The target is a type III effector from Gammaproteobacteria, possibly a single domain of it.

Target sequence: MTNLPQSPENIESFIKRVTTQGNTVEFEQTISLIDSHYEFNACAFKNGEQHNEAGTNLGSCKILAFAKLNNLPEHATLHCFGRYYREDVLLNPKGTDHANIRNFIQFGWQGVSFSQLPLVQKS

Starting binder: MKVRKVIIEFDEEKKGLTIIFEGEEIFVPFDNQDKKLFVEAAKEIFYKYLREVKEEGNKIIIEFNEEIRKALAESIIDGVILKVEEILKRR

All structures and binding outcomes here come from computed predictions, not from measurements.

Round 1 makes the mutation E74P in the binder's second helix, where the glutamate packs against target H75. The variant is predicted to be a far weaker binder than the reference, which is the best design so far and for now the starting one. No reliable complex emerges. Proline lacks a backbone NH and may distort this target-facing helix.

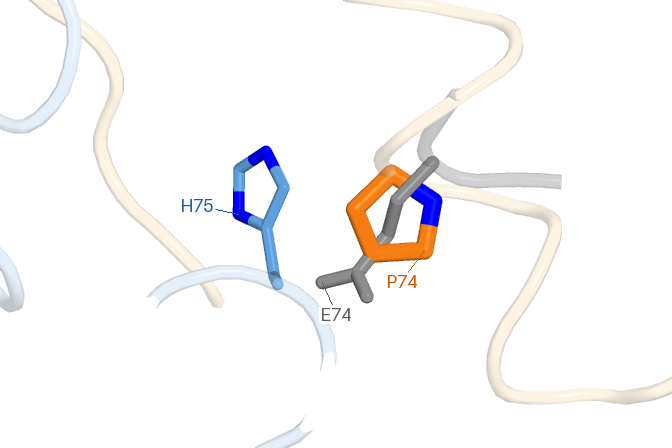
E74P near target H75, with the old side chain in gray, the new one in orange and target residues in blue. Only one of the repeated predictions is pictured each time, with dashes for its possible hydrogen bonds; the discussion ignores those that don't recur across predictions.

Round 2 replaces the same glutamate, still against target H75, through E74K. Predicted binding deteriorates sharply, and the binder's placement is again uncertain. Lysine suits helices, so helix disruption is unlikely to explain both results. The acidic side chain may itself be useful here.

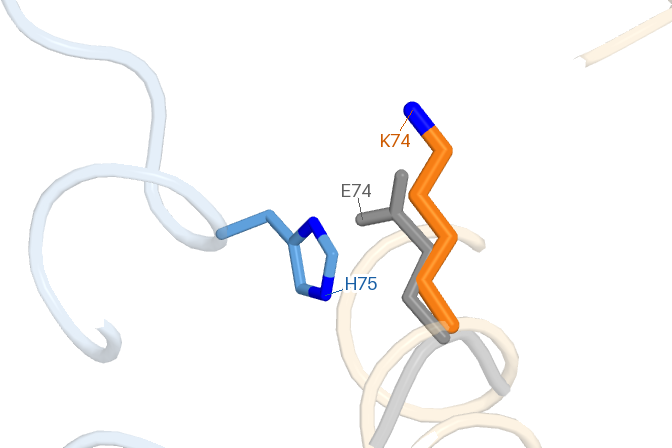
E74K beside target H75.

Round 3 tries S75H on the second helix, where the serine hydrogen-bonds to target Y85. This pushes predicted binding far upward, and the variant becomes the reference. The histidine hydrogen-bonds to target E74 and packs against target E74, H75, L78 and I105. Its ring probably fills space that serine leaves empty while offering a polar partner to the carboxylate.

Elsewhere, binder I45 now meets target L91, Y47 meets P93, and L72 meets I105. Binder A71 and E74 lose their packing, and D78 its hydrogen bond to target Y85, so those contacts appear dispensable.

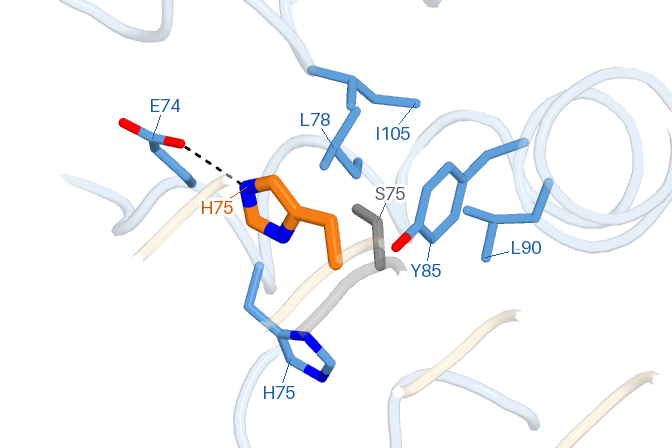
S75H among target E74, H75, L78, Y85 and I105.

Round 4 combines E44D and K83E. Binder E44, in the first helix, grazes target L91 and P93, while K83, in the second, packs against L91. The prediction places the pair far below the reference. D44 only brushes P93, E83 only brushes L91, and binder I45 loses its packing on L91. Weaker coverage of that leucine may be responsible, though this round cannot separate the mutations.

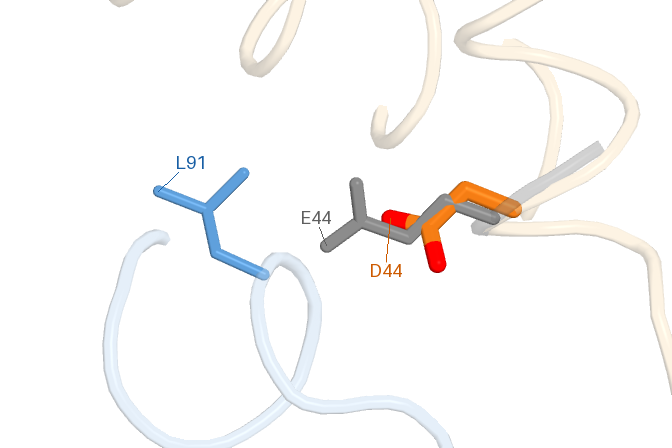
E44D with target L91.

Round 5 tests L82M, at a second-helix leucine resting against target R86. It counts as a heavy loss for predicted binding. Methionine keeps R86 and also reaches target L90, but binder I45 comes away from L91. The added contact does not compensate, perhaps because this site fits leucine's compact, branched shape better.

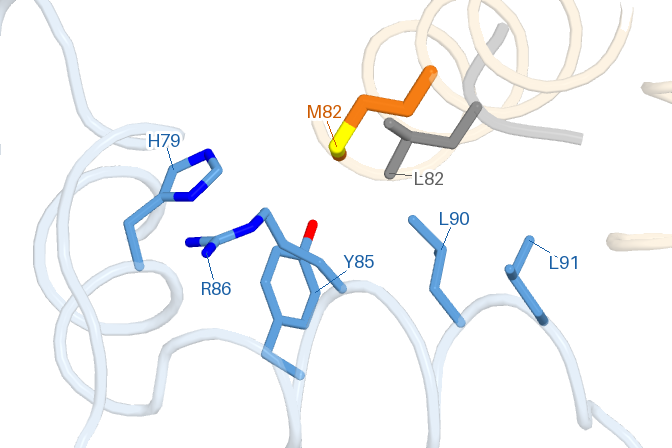
L82M near target R86, L90 and L91.

Round 6 pairs K5T with L82W. Binder K5 lies in the first strand without lasting target contact, and L82 rests on target R86. The computed verdict is a much poorer binder, with no dependable placement on the target. Tryptophan may be too bulky, but an effect of K5T on the fold cannot be excluded.

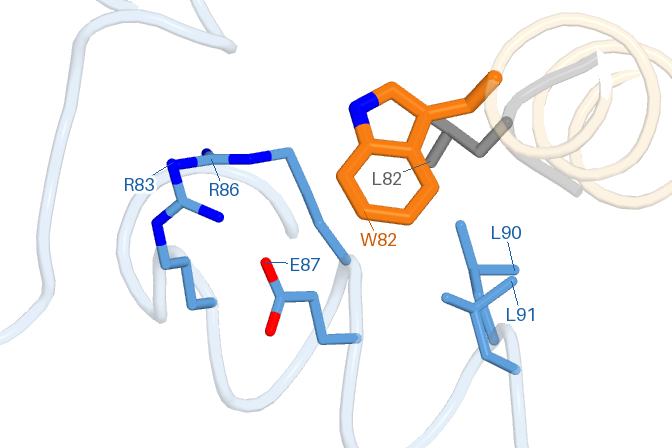
L82W near target R86, E87 and L90.

Round 7 applies E44D alone, shortening the side chain that grazes target L91 and P93. The variant is predicted to bind about as well as the reference and is not kept. Aspartate still brushes P93, and this peripheral position seems to tolerate the trim. That points to K83E as the likely cause of the drop in round 4.

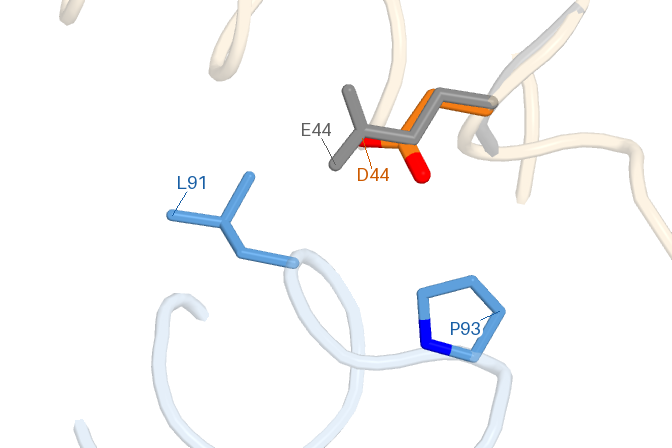
E44D beside target L91 and P93.

Round 8 makes H75D, replacing the binder histidine that hydrogen-bonds to target E74 and packs against E74, H75, L78 and I105. Modelled binding falls steeply, and no convincing complex forms. Aspartate probably places a negative charge beside the target's glutamate and covers little of the nonpolar surface.

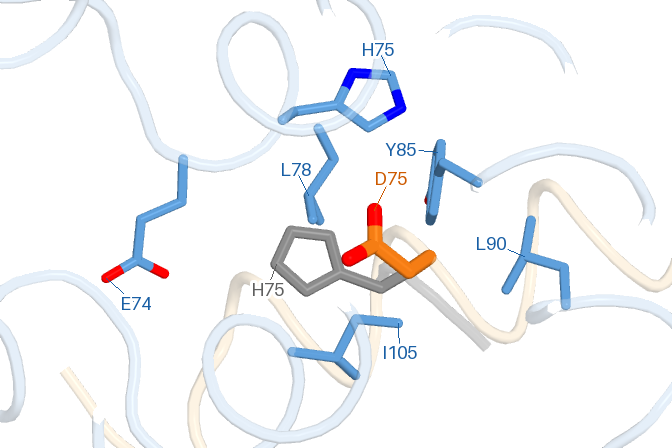
H75D among target E74, H75, L78 and I105.

Round 9 combines Y47E with H75R. Binder Y47 sits in a loop against target P93 and K94, and binder H75 hydrogen-bonds to target E74 amid its packing contacts. Together the mutations drive predicted binding far downward. E47 makes no lasting contact, and R75 keeps L78 and I105 but loses target E74 and H75. Binder L82 gains target L90 while I45 loses L91. Removing either ring could contribute.

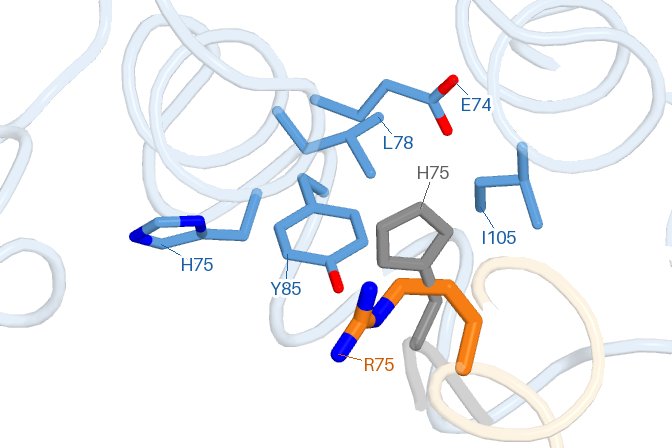
H75R with target E74, H75, L78 and I105.

Round 10 tries Y49F, at a binder loop tyrosine that just reaches target Q106. The prediction puts it below the reference. Phenylalanine has no persistent target contact. The missing hydroxyl may provide a weak polar interaction or support the loop, but so light a contact does not settle the reason.

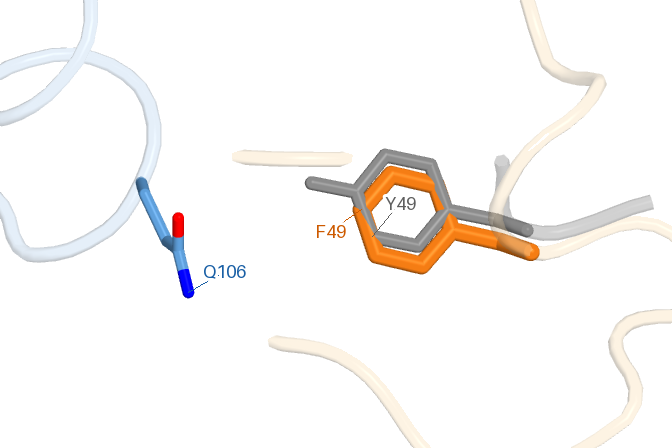
Y49F near target Q106.

Round 11 joins I45F and R69M. Binder I45, in the first helix, packs against target L91. Binder R69, in a loop, forms a salt bridge with target E74, hydrogen-bonds to the backbone of I105 and Q106, and lies against F107. The pair is a major setback for predicted binding, with no trustworthy pose. Methionine cannot reproduce arginine's polar network, and phenylalanine may fit poorly at L91, but their shares are unknown.

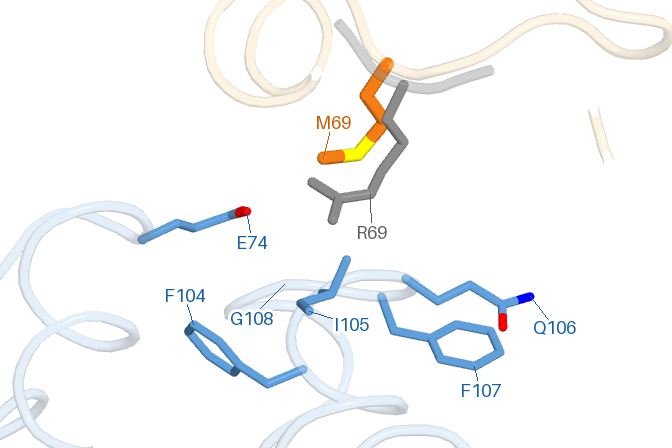
R69M near target E74 and F104 to G108, with the variant laid onto the earlier design's pose.

Round 12 pairs E44D, at the edge of target L91 and P93, with H75R, at the histidine bonded to target E74. The computed result is a worse binder. D44 brushes P93, and R75 packs against target H75, L78 and I105 without bonding to E74. Binder L82 again gains L90 as I45 loses L91.

Since E44D alone is neutral, arginine is the likely cause, apparently missing histidine's geometry despite its complementary charge. The larger drop in round 9 suggests that Y47E carries a cost of its own.

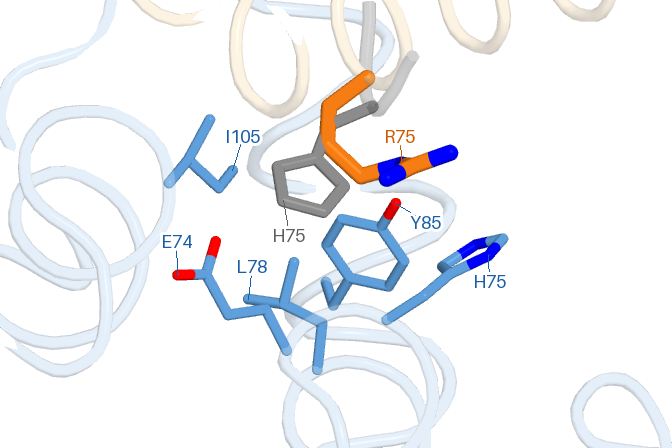
H75R among target E74, H75, L78 and I105.

Round 13 makes R69L and E86K. Binder R69 links target E74 to the backbone of I105 and Q106, while E86, in the second helix, lightly contacts target L91. This variant is predicted to be far weaker than the reference, and its pose is unresolved. Leucine can form neither the salt bridge nor the side-chain hydrogen bonds, a plausible cause, although E86K may also contribute.

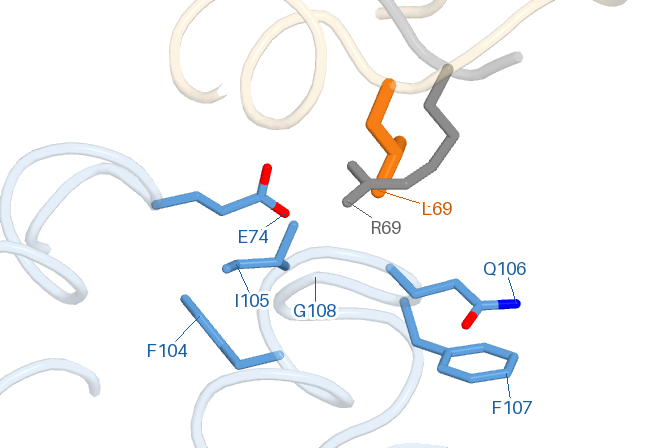
R69L near target E74, I105, Q106 and F107.

Round 14 combines A71K and L72M in the second helix, where the alanine skims target E74 and the leucine packs against target I105. Predicted binding improves, and both mutations join S75H in the new reference. K71 packs against E74, and M72 keeps I105 while extending to Q106. The longer side chains probably cover more surface, and lysine's charge may suit the glutamate, though no salt bridge is seen. Neither mutation can be credited alone.

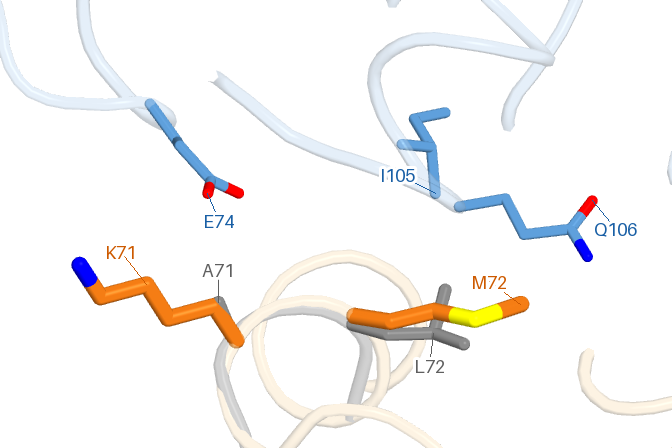
A71K and L72M with target E74, I105 and Q106.

Round 15 introduces I45Y and L82W, at the binder residues resting on target L91 and R86 respectively. They send predicted binding sharply downward. The binder shifts, with Y45 only grazing L91 and W82 meeting target N23, R86 and E87. Binder F46 gains L90 and L91, and K48 hydrogen-bonds to N92, but Y47 leaves P93 and K94 and R69 loses its salt bridge. The larger rings seem to force a pose that sacrifices more useful contacts.

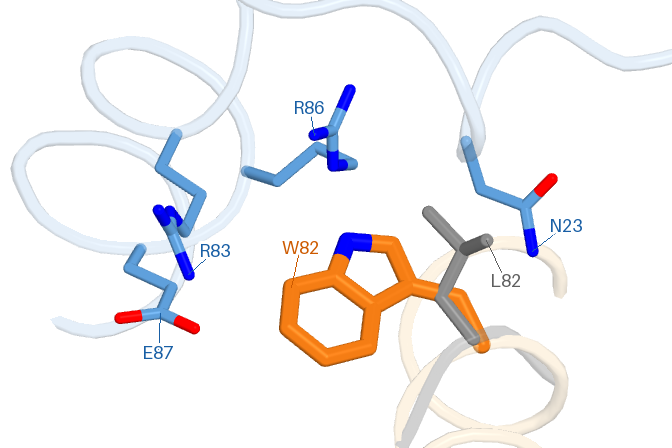
L82W near target N23, R86 and E87, with the old binder laid onto the new pose.

Round 16 tests I45T, again at the isoleucine against target L91. It ranks far below the reference in predicted binding, and no reliable arrangement is found. Threonine is smaller and more polar. Alongside the aromatic variants, this suggests a need for a medium-sized aliphatic side chain.

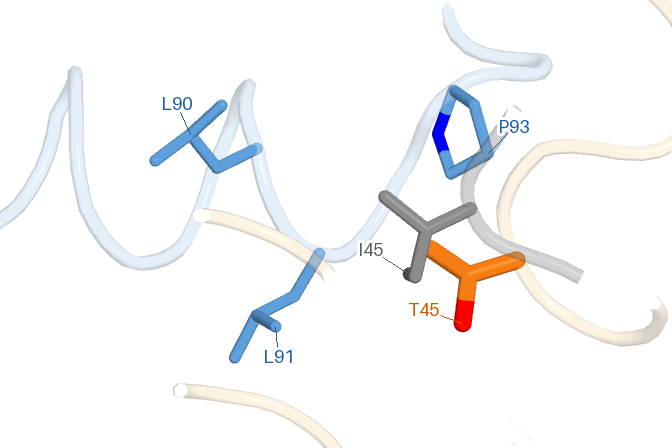
I45T near target L90, L91 and P93, with the variant laid onto the earlier design's pose.

Round 17 combines R69Q and H75L. Both original binder residues bond to target E74, with R69 also gripping the backbone of F104, I105 and Q106, and H75 packing against H75, L78 and I105 of the target. The pair is a large loss for predicted binding and leaves the pose undetermined. Glutamine lacks arginine's charge and reach, and leucine has no side-chain hydrogen-bond donor, so either could be responsible.

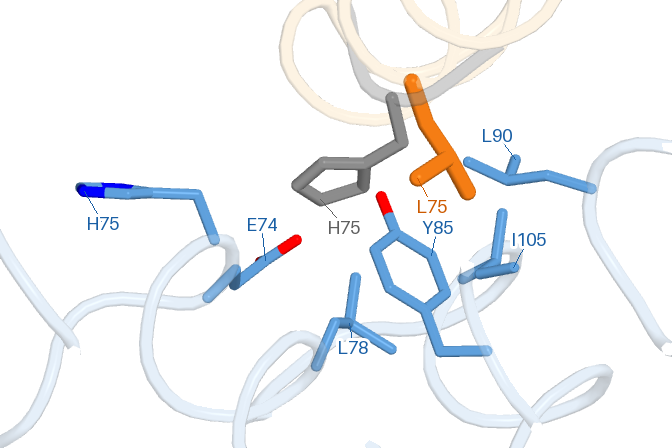
H75L among target E74, H75, L78 and I105, with the variant laid onto the earlier design's pose.

The best design overall comes from round 14 and carries A71K, L72M and S75H. It is predicted to bind far better than the starting design, with a confidently modelled interface.

Final binder: MKVRKVIIEFDEEKKGLTIIFEGEEIFVPFDNQDKKLFVEAAKEIFYKYLREVKEEGNKIIIEFNEEIRKKMAEHIIDGVILKVEEILKRR

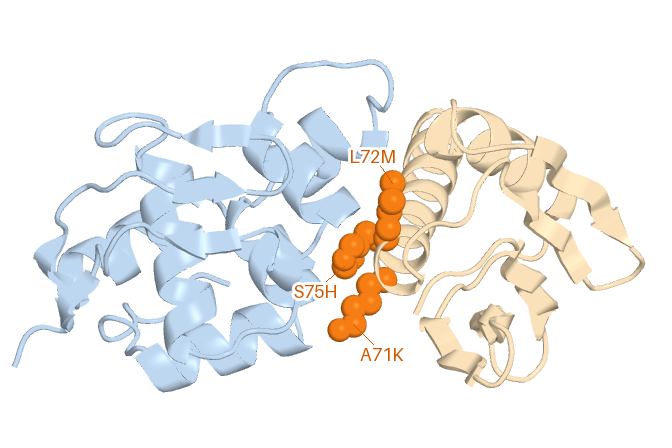
The final complex, with the target in pale blue, the binder in pale orange and the changed side chains as orange spheres.

The predictions favor a binder that surrounds target E74 and covers the neighboring L78 and I105. Histidine at binder position 75 has the clearest support, combining a hydrogen bond with ring packing. Arginine at 69 links target E74 to the backbone of F104 through Q106, though its replacements are tested only alongside other mutations. Lysine at 71 and methionine at 72 are favored as a pair.

Around target R86 and L91 to K94, the predictions favor binder I45 and L82 for aliphatic packing, K83 against L91, and the Y47 ring against P93 and K94. They also favor keeping binder Y49 and, on evidence from the starting design, E74, while position 44 accepts either acidic residue. They disfavor proline in the contact helix, acidic residues at 75 or 83, arginine at 75, uncharged replacements at 69, threonine at 45, methionine at 82, and probably bulky aromatics at 45 and 82.